The target is NADH dehydrogenase from Dictyostelia: MEPYSRAELIVSVDSIWSVCERTMYAFEKCKIDNGNDPQACLKYSVSVAGCTQKIMREITKTCKPELDKAVHCVEENNMRTLKCTKETEELFKCFKTNSFEKLVLLIIDLYKN

The starting binder is a nanobody, numbered sequentially along its chain: DVQLQASGGGSVQAGGSLRLSCVASQNISDDILYGWYRQVPGSQRERVALIFRRSTVYAGSVEGRFTISRDNAKNSIYLQMNNLKPEDSAVYYCRANRNGDYWGQGTQVTVSS

Predicted structure:
Amino acid sequence: MEPYSRAELIVSVDSIWSVCERTMYAFEKCKIDNGNDPQACLKYSVSVAGCTQKIMREITKTCKPELDKAVHCVEENNMRTLKCTKETEELFKCFKTNSFEKLVLLIIDLYKN
Amino acid sequence: DVQLQASGGGSVQAGGSLRLSCVASQNISDDILYGWYRQVPGSQRERVALIFRRSTVYAGSVEGRFTISRDNAKNSIYLQMNNLKPEDSAVYYCRANRNGDYWGQGTQVTVSS
Repeated sequence: MEPYSRAELIVSVDSIWSVCERTMYAFEKCKIDNGNDPQACLKYSVSVAGCTQKIMREITKTCKPELDKAVHCVEENNMRTLKCTKETEELFKCFKTNSFEKLVLLIIDLYKN
Repeated sequence: DVQLQASGGGSVQAGGSLRLSCVASQNISDDILYGWYRQVPGSQRERVALIFRRSTVYAGSVEGRFTISRDNAKNSIYLQMNNLKPEDSAVYYCRANRNGDYWGQGTQVTVSS
């Protein structure tokens, strides 16, 4: 599993949520329902990580320049994405244009959304 | 198997508006990818807009003027087209993807100057 930096993940949140929303809500609901049991939601946290990895792999492949610009901006601004809205919006637009449809179709094909 | 019927096309002067409708034979779901595409004779079908869950994607040429939406109660997908230009003249097709692609038969939009 490829590690992504905190900066890479933070600037990509809109892209990740646009495809992975269902797995993220399932994980959050499980945490609410199961409180202090760290293993009760393990399968959901694995699903979130797997979906996130697919998104980040596509972003790195097809939107590397936009990703690098957004990462550079937040690193220069103490990880504050609100200082970098132009860069993060350009990254999300690149993702929506080039990768969104492909990733959604893969998620639908897996039947387990 | 999903059957799609597109309607709402017509002739309008530049600057005008039209609302396209696409009625699905099966219940509309947040977990199905829906879209509008358009085609001018002699050209490839081009993507105009997509909707999946809460996320939308637009072609650059229509961003800010067109809005895709979904009404689950009416089993319908819409394309609101504002500030129409002669370049928007085409046959518009709706699409649904749920483990396969399904296409409507198209509706003609003609924008005169």

All structures and binding outcomes described here are predictions from a model, not measurements.

## Round 1: Two CDR2 positions

What does L50R + F52L do to the nanobody's CDR2? Computed binding drops sharply. In the starting design, L50 rests against target E101, and F52 covers a hydrophobic patch of target F100, V104 and I108. The model cannot place the variant reliably, so we can only infer that losing the ring, crowding in an arginine, or both, spoils the fit.

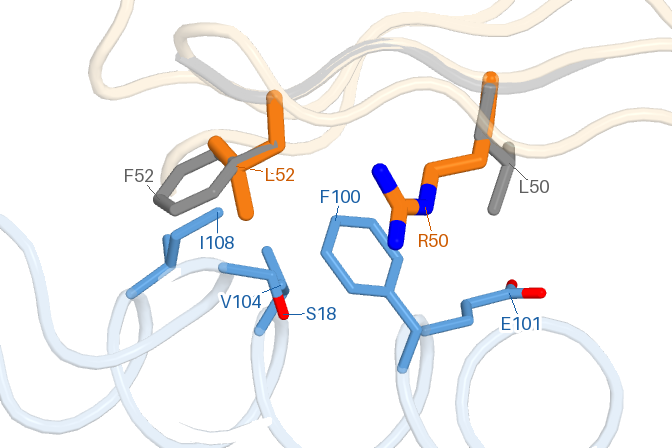
L50R + F52L laid onto the earlier pose near target F100, E101 and V104, with old side chains gray, new ones orange and target residues blue. In every panel, a dashed line is a polar contact in that particular model; only those that persist from model to model count as bonds in the text.

## Round 2: Rearranging charges

How does D31L + L33K + R54I, spanning CDR1 and CDR2, compare? It ranks far lower, with no dependable docking position. Binder D31 and R54 normally form salt bridges with target R22 and E21, respectively, while L33 lies against target V104 and L105. Removing both charges and putting lysine beside nonpolar side chains could each be costly.

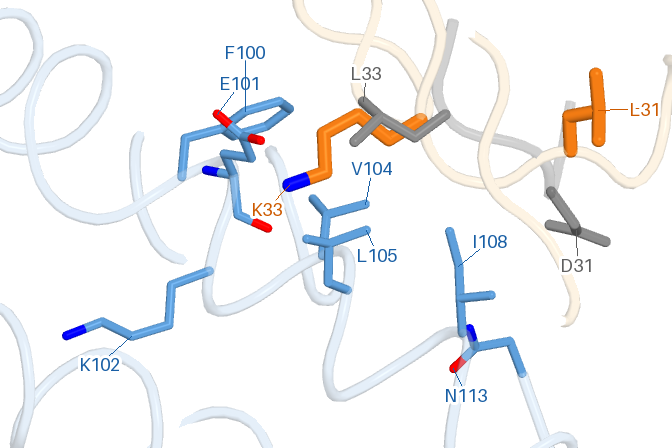
D31L and L33K laid onto the earlier pose, beside target V104, L105 and I108.

## Round 3: All three loops

What if each CDR changes, with D31W + F52M + R98K? By the model, binding becomes much less likely, and the complex is uncertain. Binder R98 has no stable partner to lose, so suspicion falls on the others: tryptophan cannot keep the salt bridge to target R22, and methionine offers the hydrophobic patch no flat ring.

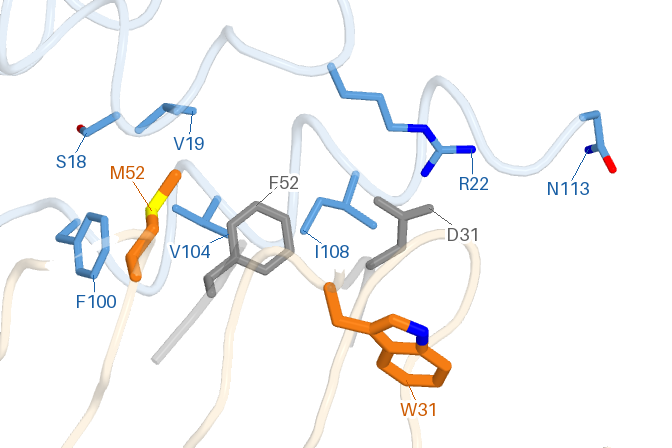
D31W and F52M with target R22, F100, V104 and I108.

## Round 4: Positions 54 and 57

Where does R54D + V57A, in CDR2, rank? Far below the running best, and without a convincing placement. Aspartate would face target E21 with a like charge, where arginine pairs with it. Alanine probably falls short of target K96 and F100, which valine reaches. Either could explain the fall.

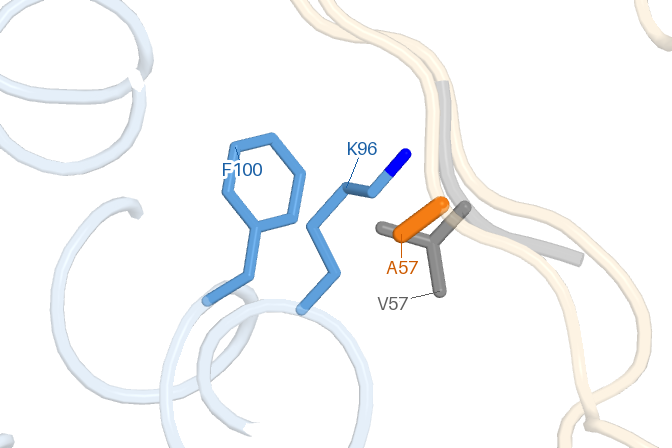
V57A beside target K96 and F100.

## Round 5: Arginine with methionine

And L50R + F52M? Computed binding goes far down, and the model settles on no clear arrangement. Methionine is more flexible than the leucine of round 1, but both variants carry L50R, so we cannot separate the arginine from the missing ring. The starting design remains the running best.

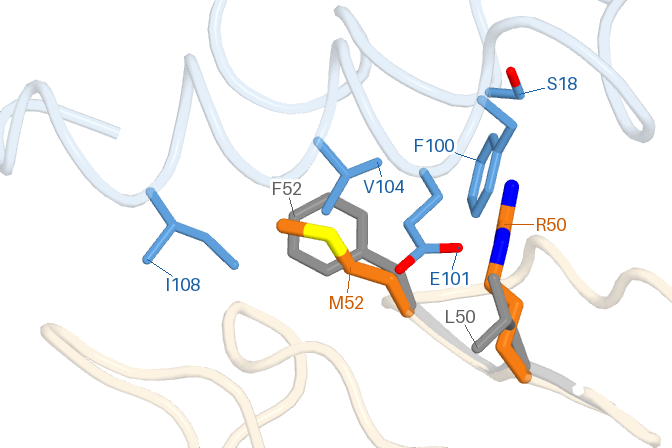
L50R + F52M laid onto the earlier pose, with target F100, E101, V104 and I108.

## Round 6: A hydroxyl at 52

What comes of F52Y alone? It ranks higher and becomes the running best. Tyrosine keeps an aromatic ring against target F100, V104 and I108. Nearby, binder L50 now reaches target F100, and binder R53 no longer sits close to the like charge of target R22. The hydroxyl shows no hydrogen bond to the target, so these neighboring adjustments may account for the gain.

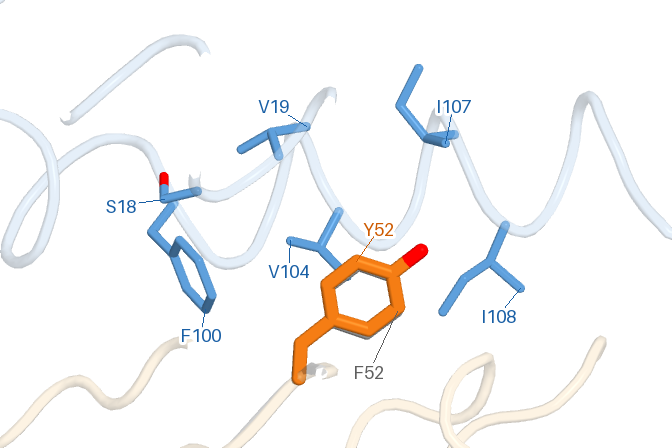
F52Y among target V19, F100, V104 and I108.

## Round 7: The CDR3 asparagines

Suppose CDR3 becomes more hydrophobic through N97I + N99L: what follows? The design ranks far lower. In the running best, N97 touches target L105 and N99 touches target K112. Purely nonpolar replacements may suit this partly charged edge poorly, but with no trustworthy structure for the variant, the cause stays open.

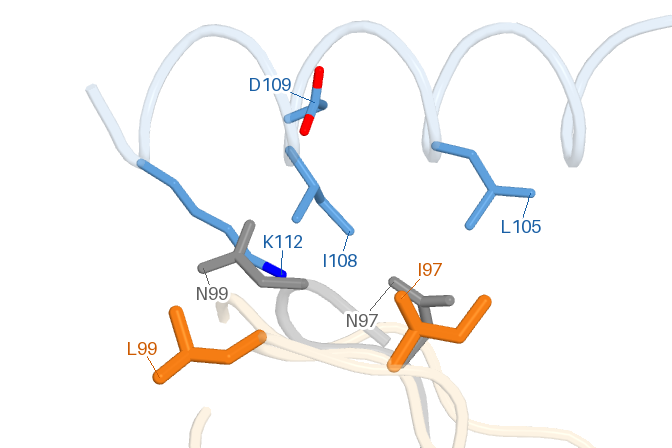
N97I + N99L near target L105, I108, D109 and K112.

## Round 8: Three polar replacements

Which way does D31T + S55R + N99D move computed binding? Down. Threonine gives up the salt bridge to target R22 and only grazes target I108, while D99 loses touch with target K112. Arginine at 55 meets target S18 and F100, as serine does. Binder L50 and R53 also lose some packing, so the cost may be spread across the interface.

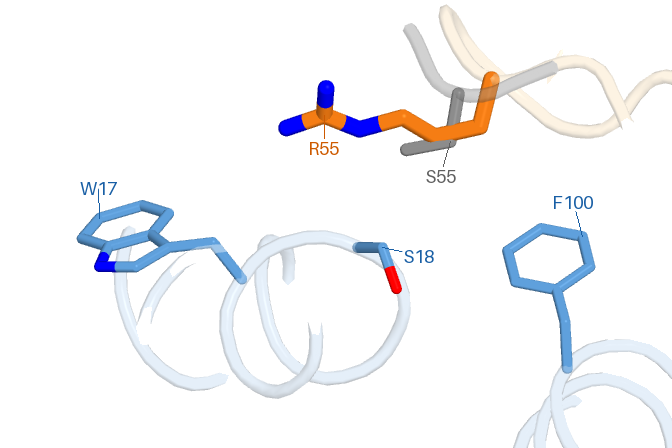
S55R with target W17, S18 and F100.

## Round 9: Two rings and a leucine

What would you expect from L33F + R53L + N97Y? The model finds binding more likely, and all three mutations carry forward. In CDR1, F33 keeps target V104 and L105 and adds E101. In CDR3, Y97 extends from target L105 to I108 and D109, hydrogen bonding to the latter. In CDR2, L53 still touches target E21 but forfeits the salt bridge that R53 makes in the preceding design. The broader packing plausibly outweighs that loss, though this round isolates no single mutation.

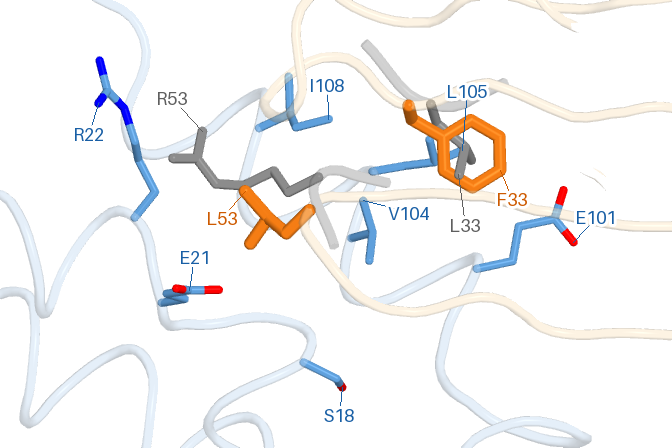
L33F and R53L with target E21, R22, E101, V104 and L105.

## Round 10: Tyrosine at 98

How does the neighboring CDR3 mutation R98Y fare? Computed binding is about unchanged, so R98 stays. Arginine only brushes target I108, and tyrosine merely skims I108 and K112. This position seems too peripheral for a ring to find much surface.

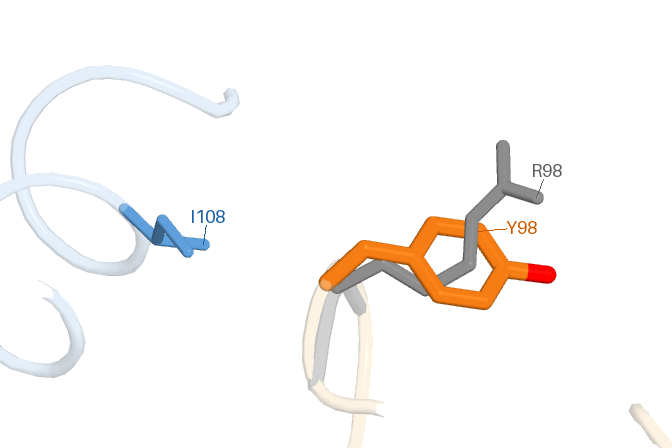
R98Y beside target I108.

## Round 11: Positions 33 and 55

What happens with F33M + S55T? Computed binding goes up, giving a new running best. Methionine retains the ring's partners, target E101, V104 and L105. Threonine, a methyl group larger than serine, reaches target S18 and K96 as well as F100. Although binder Y37, L50 and Y52 each shed some packing, a flexible chain at 33, a fuller fit at 55, or both, apparently more than compensate.

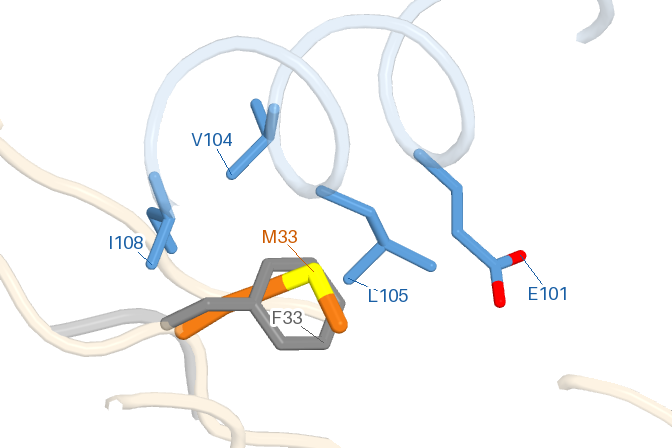
F33M with target E101, V104, L105 and I108.

## Round 12: Across CDR2 and CDR3

Where does Y52T + T56Q + R95K land? Far lower in rank, with no reliable binding geometry. Threonine is probably too small to cover the hydrophobic patch under Y52, and lysine may not reproduce the salt bridge from binder R95 to target E101. Binder T56 has only a glancing contact with target K96, though its mutation could contribute too.

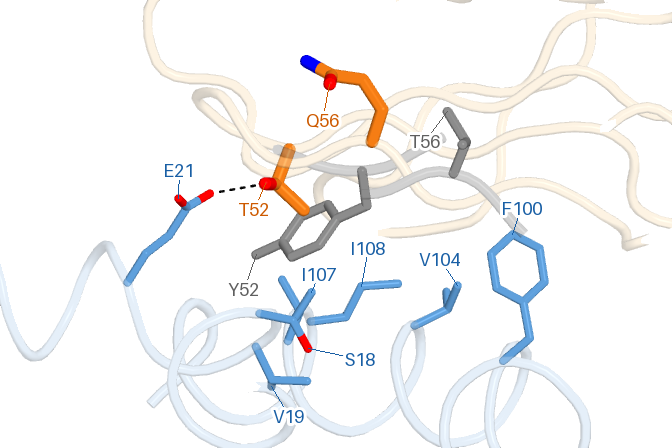
Y52T and T56Q with target S18, F100, V104 and I108.

## Round 13: Arginine at 52

What does Y52R do by itself? It makes binding much less likely, by the model. Arginine still lies against target F100 and V104, but loses I108, and the nanobody shifts on the target. A charged, flexible side chain appears to be a poor substitute for a ring on this nonpolar surface.

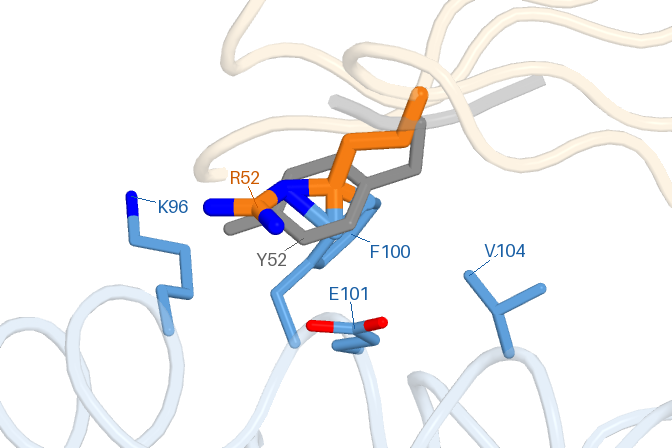
Y52R, with the old binder laid onto the new pose, near target K96, F100, E101 and V104.

## Round 14: Threonine at 97

How about exchanging one hydroxyl-bearing residue for another, with Y97T? Computed binding falls steeply. Threonine keeps target L105 but reaches neither I108 nor D109, and the hydrogen bond to D109 disappears. This single mutation suggests that tyrosine matters for its reach: the ring covers nonpolar surface while delivering a hydroxyl to the carboxylate.

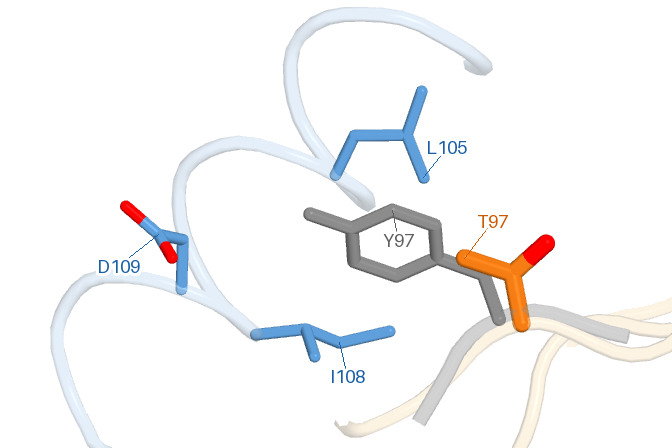
Y97T beside target L105, I108 and D109.

## Round 15: Acids in CDR2

What is the effect of L53D + T55E? The variant ranks far lower. Yet it gains salt bridges, from D53 to target R22 and from E55 to target K96. Where leucine makes only light contact, D53 also brings a negative charge close to target E21. That repulsion, along with the cost of stripping water from both acids, may outweigh the new pairings.

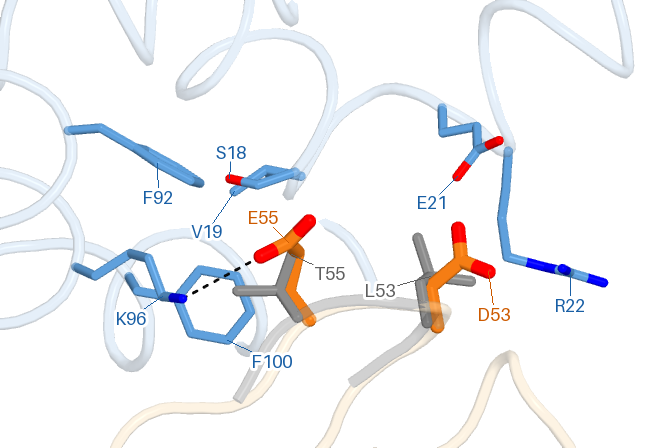
L53D + T55E with target E21, R22, K96 and F100.

## Round 16: Branched side chains

How does the model judge M33I + V57L? Binding is predicted to be much less likely. Isoleucine keeps target V104 and finds I108, but abandons E101 and L105. Leucine at 57 keeps target K96 and loses F100. Both replacements remain hydrophobic, so shape is the likely difficulty.

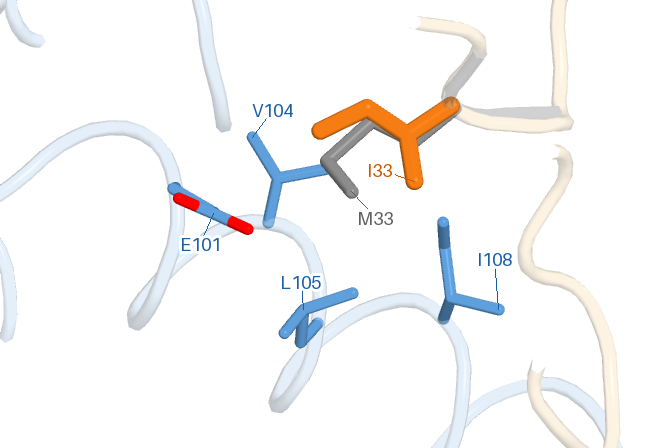
M33I with target E101, V104, L105 and I108.

## Round 17: Positions 97 and 98

What about Y97N + R98G, which restores the starting asparagine? It ranks lower. Asparagine touches only target L105, giving up I108 and D109, while glycine skims target I108 and K112 much as arginine does. Given round 14, the missing tyrosine is the likelier cause, though the contacts do not explain why this drop is smaller.

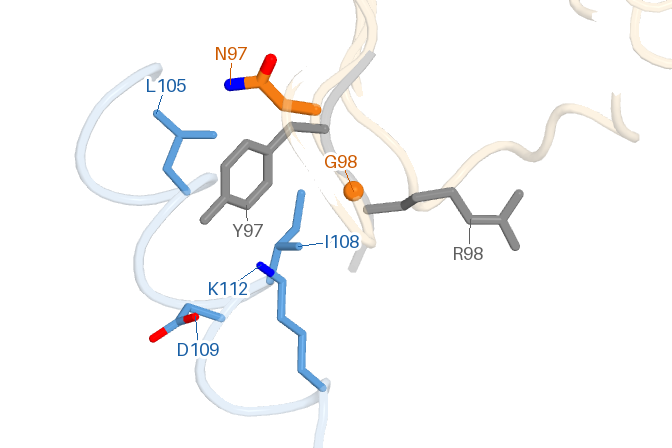
Y97N + R98G near target L105, I108, D109 and K112.

## Round 18: An isomer at 53

Where does L53I leave computed binding? About level, so L53 stays. Leucine lightly touches target S18, V19 and E21, whereas isoleucine sits more firmly against E21 and R22. Closer nonpolar contact with these charged residues apparently adds little.

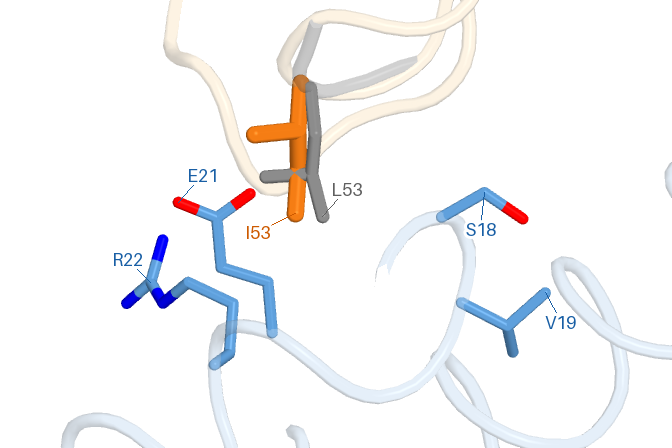
L53I with target S18, V19, E21 and R22.

## What the target wants

The best design comes from round 11 and ranks far higher than the start. It carries L33M + F52Y + R53L + S55T + N97Y: DVQLQASGGGSVQAGGSLRLSCVASQNISDDIMYGWYRQVPGSQRERVALIYLRTTVYAGSVEGRFTISRDNAKNSIYLQMNNLKPEDSAVYYCRAYRNGDYWGQGTQVTVSS

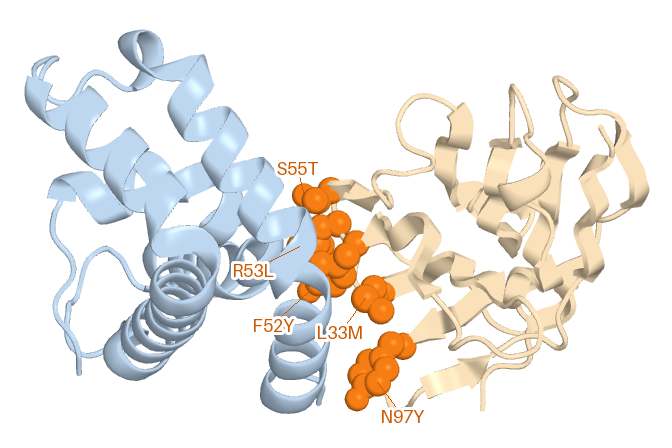
The whole final complex, with the target pale blue, the binder pale orange and side chains that differ from the start as orange spheres.

The predictions favor covering the target's helical patch of F100, V104, L105 and I108 with well-fitted side chains. Single mutations give the clearest support for tyrosine at binder positions 52 and 97, the latter also hydrogen bonding to target D109. Methionine at 33 and threonine at 55 are favored as a pair, with binder L50 and V57 completing the packing.

Around that core, the preferred design keeps its polar partners: binder D31 with target R22, binder R54 with target E21, and binder R95 and framework residues Y37 and R47 with target E101. None is tested alone, so their importance is inferred. Binder position 53 tolerates leucine or isoleucine, and 98 arginine or tyrosine.

The predictions disfavor removing either tyrosine ring, and they disfavor combinations that put positive charge at 33 or 50, add acids to CDR2, or alter hydrophobic shape so that packing is lost at 33 and 57.